Q: The target is a bacterial TfoX N-terminal domain-containing protein, with this sequence: MAISDEYKGFIQDILAEFGPVRVRSMFGGAGVFLDDVMFAIVASEALFLKVDDENRSDFENEGMRPFSYRGKNRQTEMSYYELPERLYDDQDELAEWARQAYSAALKSKQRKRRSKN

The minibinder starts as: EEEEEEEELSEEEIEEGMKRFFQLVVEVVKEGFTDPEEIAEEVARRMRERSGREAAFIRYLAEQDDGYFILLFAIALAQQ

A: All structures and binding outcomes here come from computer prediction, and none has been measured.

Q: If we introduce L77M, should we expect the binder to improve?

A: Yes, an improvement is expected. The starting design has no dependable placement on the target, whereas this mutant settles with M77, in its fourth helix, against the target's F27, G28, A43 and F67. Methionine is longer and more flexible than leucine, which may help it fit this nonpolar patch. The mutant becomes the working design.

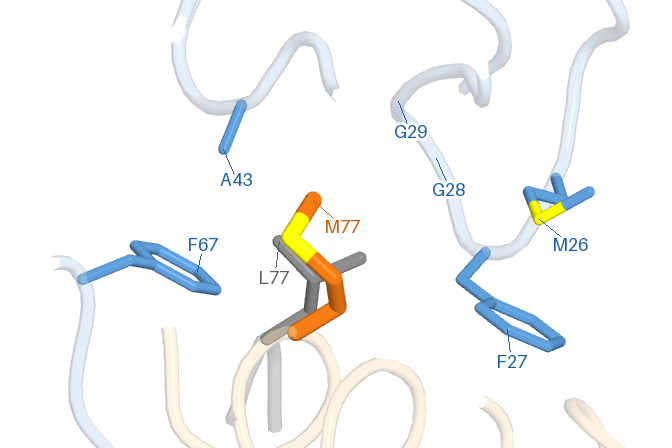
L77M near the target's F27, G28, A43 and F67, with the old side chain in gray, the new one in orange and target residues in blue. Each close-up shows one of several predicted models, with close polar atoms joined by dashes; the text counts only contacts that most of the models share.

Q: After F73M, how well does the binder bind?

A: Probably far less well than before. F73, a helical turn from M77, nestles among the target's M26, F27, A30, I41 and F67. With methionine there, the binder's position becomes uncertain. Both side chains are hydrophobic, so the pocket seems to need the ring's broad, rigid shape as well. F73 stays.

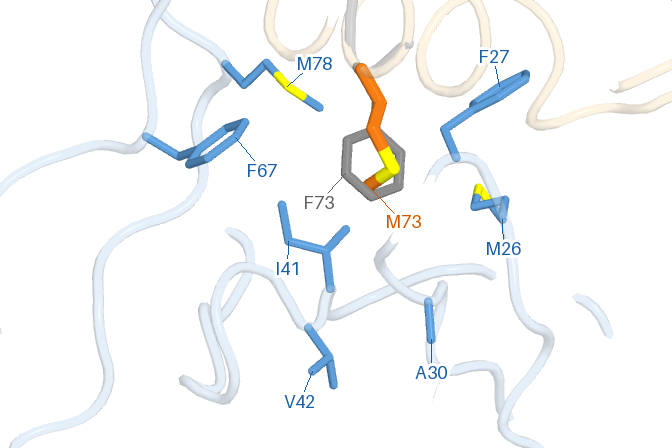
F73M with the target's M26, F27, A30, I41 and F67.

Q: Is the F22M mutant predicted to bind more strongly?

A: No, it appears to bind more weakly. F22, in the binder's first helix, rests against the target's F27. Methionine still reaches that residue, but presumably makes a poorer partner for it than another aromatic ring does. The change is dropped.

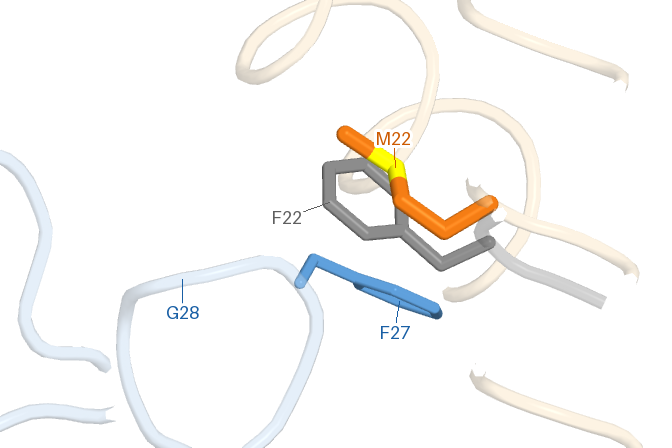
F22M beside the target's F27 and G28.

Q: Would F22L leave binding unaffected?

A: No, predicted binding falls sharply. The binder gives up the ring that meets the target's F27 and no longer docks reliably. Leucine, shorter and more branched than methionine, may be less able to bridge the gap. We keep F22.

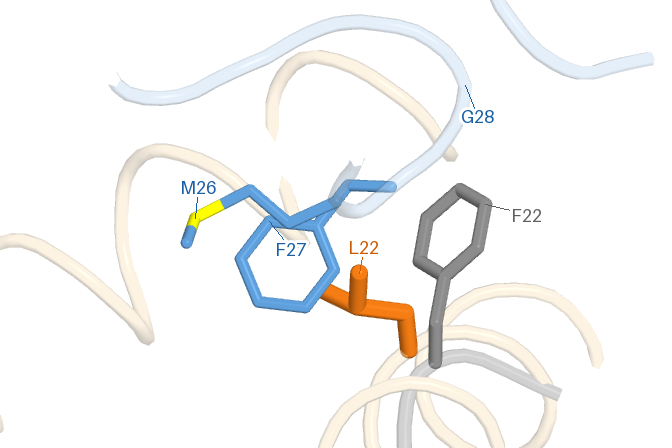
F22L, overlaid on the earlier design's pose, near the target's M26, F27 and G28.

Q: Should we expect a gain from E11A?

A: No, expect no meaningful difference. E11, in the first helix, forms a salt bridge with the target's R24, while alanine has no lasting partner. The bridge apparently adds little, as is common for charge pairs exposed to water. The working design retains E11.

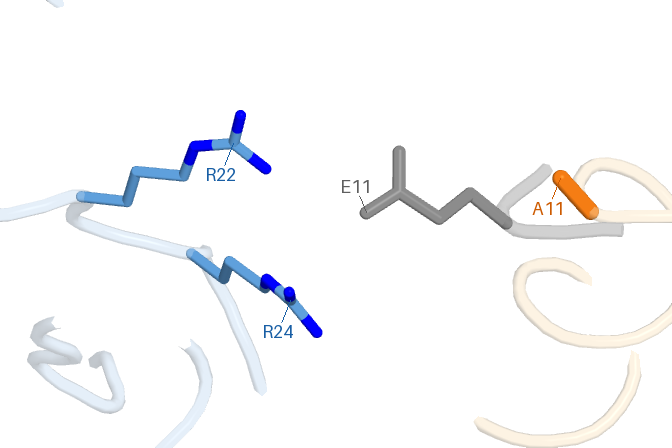
E11A with the target's R22 and R24.

Q: How well does the binder bind after F73Y?

A: Probably much less well. Tyrosine adds only a hydroxyl to the ring that sits among the target's M26, F27, A30, I41 and F67, yet the mutant finds no convincing placement. The hydroxyl may crowd the pocket or be buried without a hydrogen-bond partner. The change is set aside.

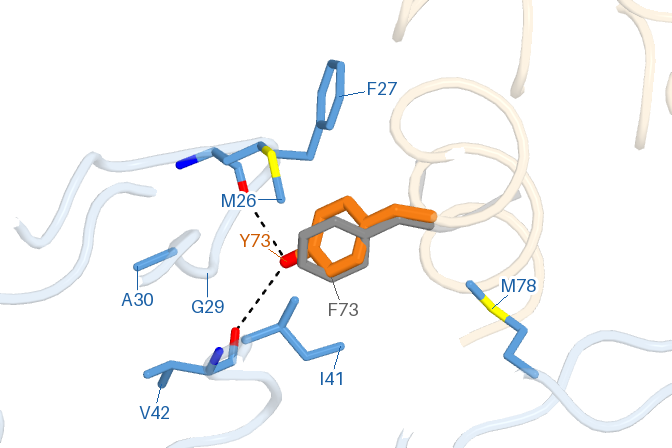
F73Y near the target's M26, F27, A30 and I41.

Q: Is a mutant combining E15L, A74P and M77S predicted to bind more strongly?

A: No, it appears to bind far more weakly, and its position on the target is unresolved. Beforehand, the binder's E15 has no regular partner, A74 touches the target's F27, and M77 covers the patch from F27 to F67. Proline could distort the fourth helix, and serine offers little nonpolar surface, but the effects cannot be separated. None of the changes is kept.

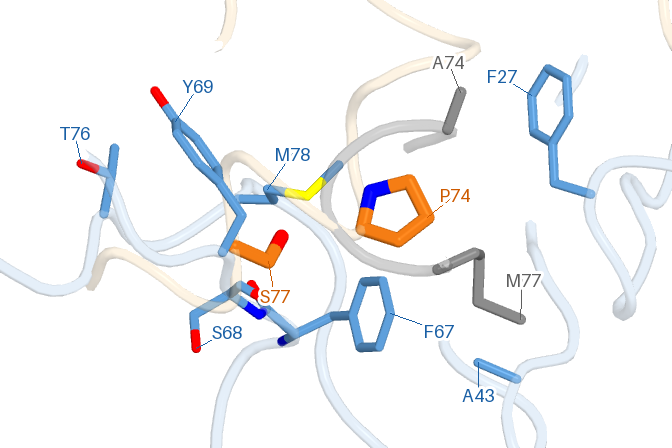
M77S and A74P, overlaid on the earlier design's pose, near the target's F27, A43 and F67.

Q: Is it true that F73V would make no difference to binding?

A: No, a large drop is predicted, with no trustworthy docked arrangement. Valine is probably too short to span the pocket from the target's M26 to F67 as phenylalanine does, and it is also less comfortable in a helix. F73 remains.

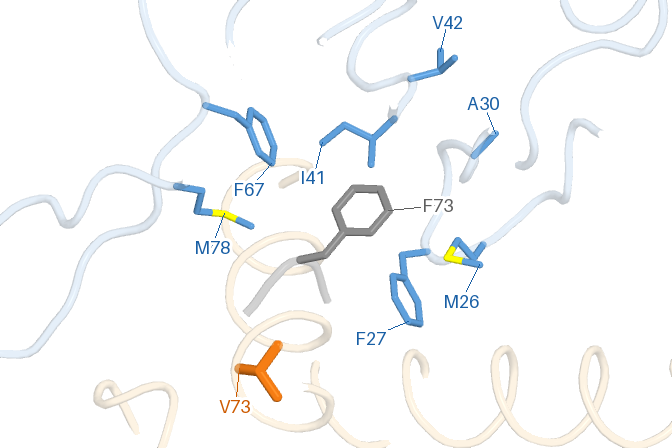
F73V, overlaid on the earlier design's pose, with the target's M26, F27, I41 and F67.

Q: If we introduce F69L, should the binder improve?

A: No, expect about the same binding. F69, early in the fourth helix, leans on the target's Y80, while leucine only grazes M38, M78 and Y80 there. Trading the ring for such light contact at no clear cost suggests that it contributes little. The working design is unchanged.

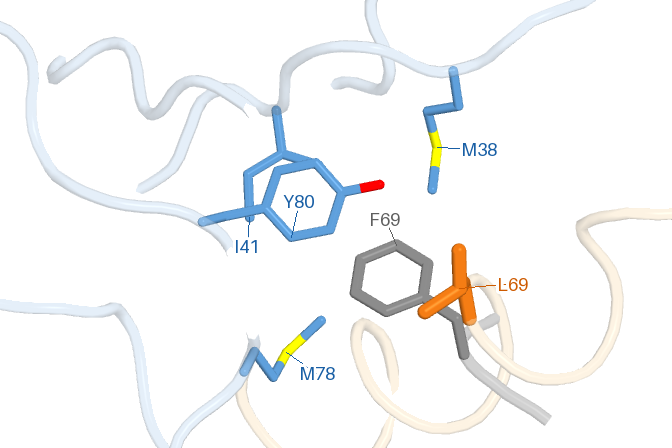
F69L with the target's M38, M78 and Y80.

Q: After M18F, how well does it bind?

A: Probably better than before. M18, in the first helix, touches only the target's F27, whereas phenylalanine also lies against R24 and M26. Elsewhere, the binder's Y60 gains a hydrogen bond to the target's R24. The broader ring plausibly seats the binder more snugly along this stretch. M18F joins L77M in the working design.

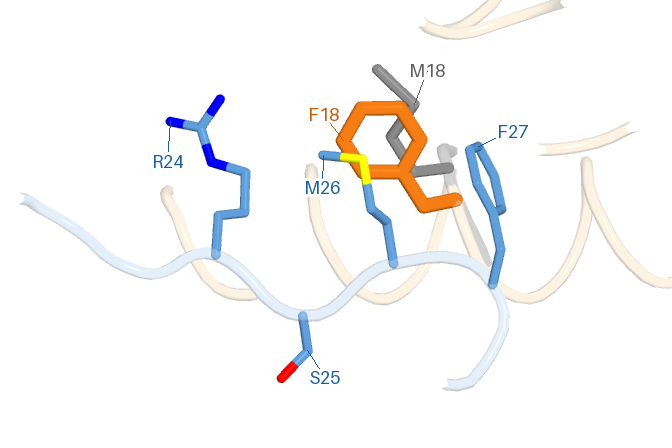
M18F beside the target's R24, M26 and F27.

Q: Are E15Q, F18M and A74T together predicted to strengthen binding?

A: No, binding appears far weaker, and the mutant has no settled position. In the working design, E15 pairs with the target's K8, F18 covers its R24, M26 and F27, and A74 sits against its F27. Reversing M18F probably costs something, and threonine may crowd the spot alanine occupies, but no single change can be blamed. All are discarded.

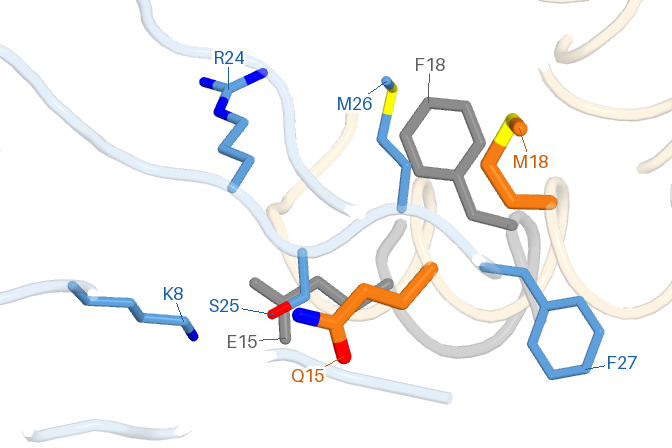
F18M and E15Q near the target's K8, R24, M26 and F27.

Q: Would binding be unaffected by F22T?

A: No, it is predicted to fall steeply, and the docking becomes unreliable. Small, polar threonine seems a poor substitute for a ring against the target's F27. Methionine and leucine also fall short here, which points to a need for a large aromatic face. F22 stays.

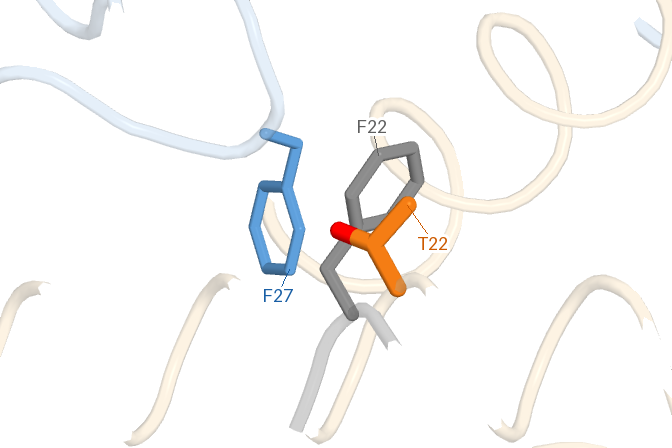
F22T beside the target's F27.

Q: Should we expect F69D to improve the binder?

A: Yes, an improvement is expected. In the current working design, F69 lies against the target's K50 and Y80. Aspartate stays in contact with Y80, adds a hydrogen bond to it and forms a salt bridge with K50, although the binder's T34 loses touch with the target's G71. Since leucine makes little difference here, the gain likely comes from giving the lysine and the tyrosine hydroxyl a charged partner. F69D is carried forward.

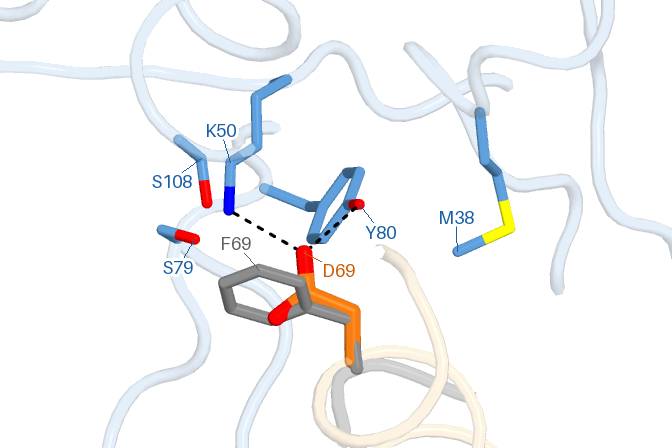
F69D with the target's M38, K50 and Y80.

Q: With E15Q, V29Q and A62E, how well does it bind?

A: Probably better than before. The binder's E15 by now only skims the target's R24, while Q15 hydrogen-bonds to the backbone of the target's S25. Position 29 in the first helix has no consistent contact either way, and position 62 in the third goes from none to brushing the target's K116. The binder's I70 also gains contact with the target's M26, as its I14 loses contact with R24.

The new hydrogen bond is a plausible contributor, but E15Q is never tested alone and also appears in an earlier mutant predicted to be far weaker. All three changes enter the working design.

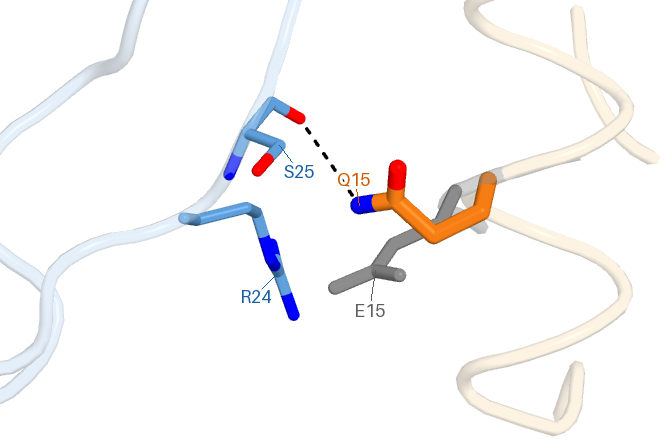
E15Q beside the target's R24 and S25.

Q: Is the L72F mutant predicted to bind more strongly?

A: No, it appears to bind much more weakly. Leucine and phenylalanine at this fourth-helix position both meet the target's Y69 and M78, so the direct contacts do not explain the drop. The binder's I70 does lose the target's M26, hinting that the larger ring nudges the helix out of place. We keep L72.

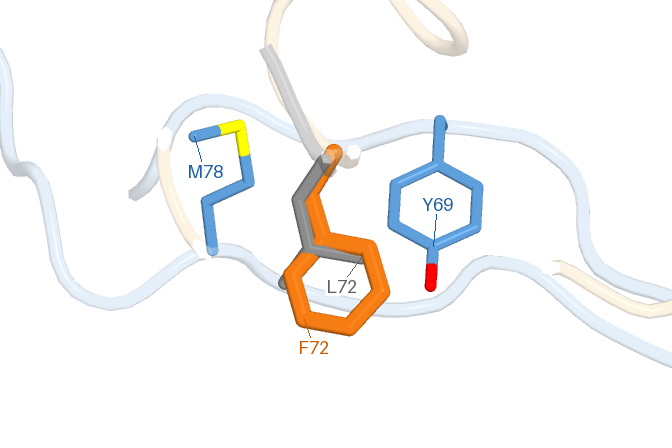
L72F with the target's Y69 and M78.

Q: Is it true that F73N would leave binding as it is?

A: No, the prediction is a severe decline, with no clear placement on the target. Asparagine offers a small polar amide where phenylalanine meets the target's nonpolar M26, F27, A30, I41 and F67, so it likely fits neither the pocket's size nor its chemistry. The change is dropped.

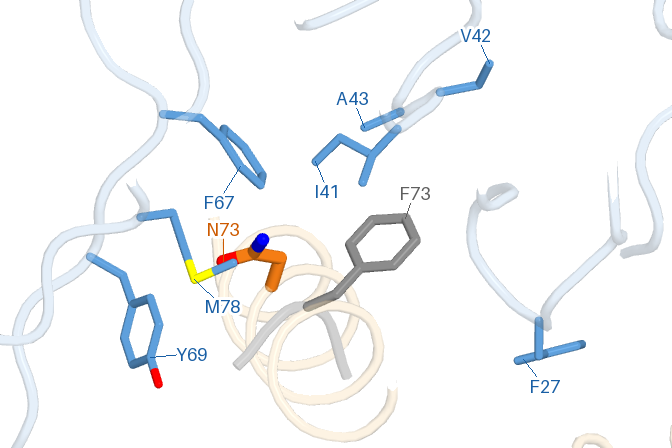
F73N near the target's F27, I41, A43 and F67.

Q: If we introduce F21Y, L72N and F73L, should we expect an improvement?

A: No, expect a large decline, though the mutant still docks. In the first helix, Y21 touches the target's F27 just as F21 does. N72 keeps leucine's contacts with the target's Y69 and M78 and adds a hydrogen bond to Y69. L73 reaches the target's M26, F27 and I41 but no longer A30 or F67, and the binder's P36 comes away from the target's Y69.

An underfilled pocket at position 73 would agree with the other results there, but the accompanying changes may contribute too. The working design stands.

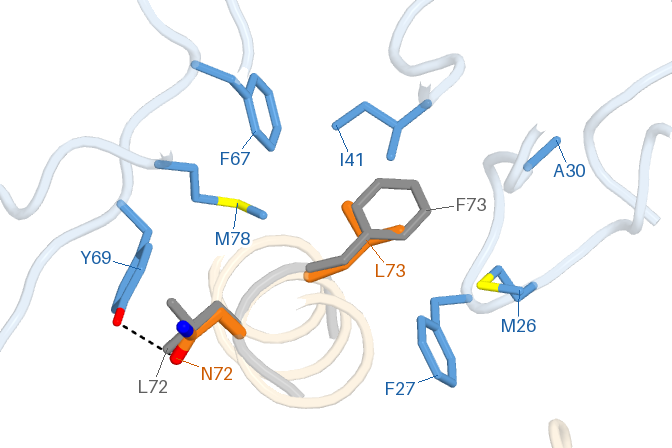
F73L and L72N with the target's M26, F27, I41, F67, Y69 and M78.

Q: After D66T, L71P and F73Y, how well does the binder bind?

A: Probably far less well, and its placement is in doubt. D66, in the loop before the fourth helix, normally lies against the target's M38 and hydrogen-bonds to its backbone. L71 has no regular target contact, but proline there could kink the helix. F73Y alone already gives a large predicted drop and may be enough to explain this one, leaving the other changes hard to judge. None is kept.

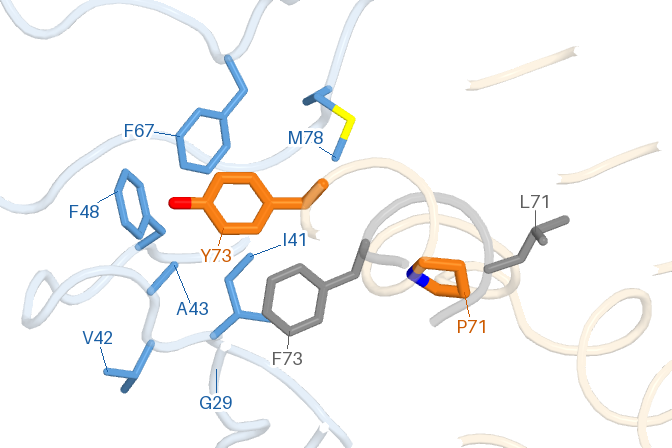
F73Y and L71P near the target's I41, A43, F67 and M78.

Q: Which design comes out best overall?

A: The one carrying E15Q, M18F, V29Q, A62E, F69D and L77M. It is predicted to bind far better than the start, with a confidently modelled interface. Its sequence is: EEEEEEEELSEEEIQEGFKRFFQLVVEVQKEGFTDPEEIAEEVARRMRERSGREAAFIRYLEEQDDGYDILLFAIAMAQQ

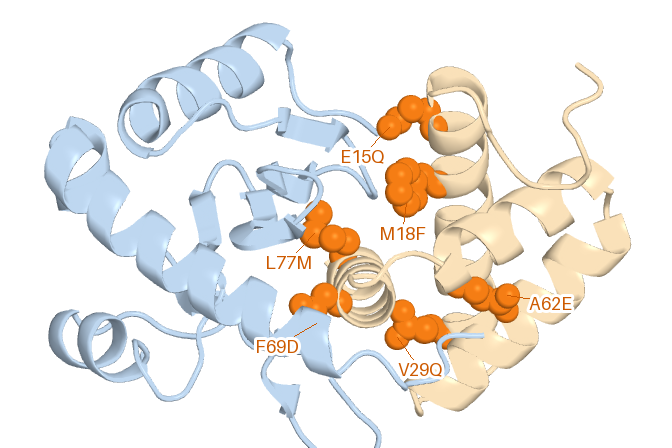
The whole final complex, with the target in pale blue, the binder in pale orange and side chains that differ from the start as orange spheres.

Q: What does this target want from a binder?

A: The predictions favor a nonpolar cradle around the target's F27, built from the binder's F18, F21 and F22 in the first helix and I70, F73, A74 and M77 in the fourth. Phenylalanine is preferred at 18, 22 and especially 73, which fills the pocket lined by the target's M26, F27, A30, I41 and F67. Flexible methionine suits 77, and leucine suits 72, against the target's Y69 and M78.

Around that core, they favor aspartate at 69, facing the target's K50 and Y80. The binder's Q15, D66 and Q79 hydrogen-bond to the target's backbone, while Y60 meets its R24 and D65 its K109, though none of these is tested alone. The salt bridging by E11 appears dispensable.

The predictions argue against replacing F22 or F73, even with similar side chains, and against a bulky ring at 72. Proline in the fourth helix also looks risky, although it appears only alongside other changes.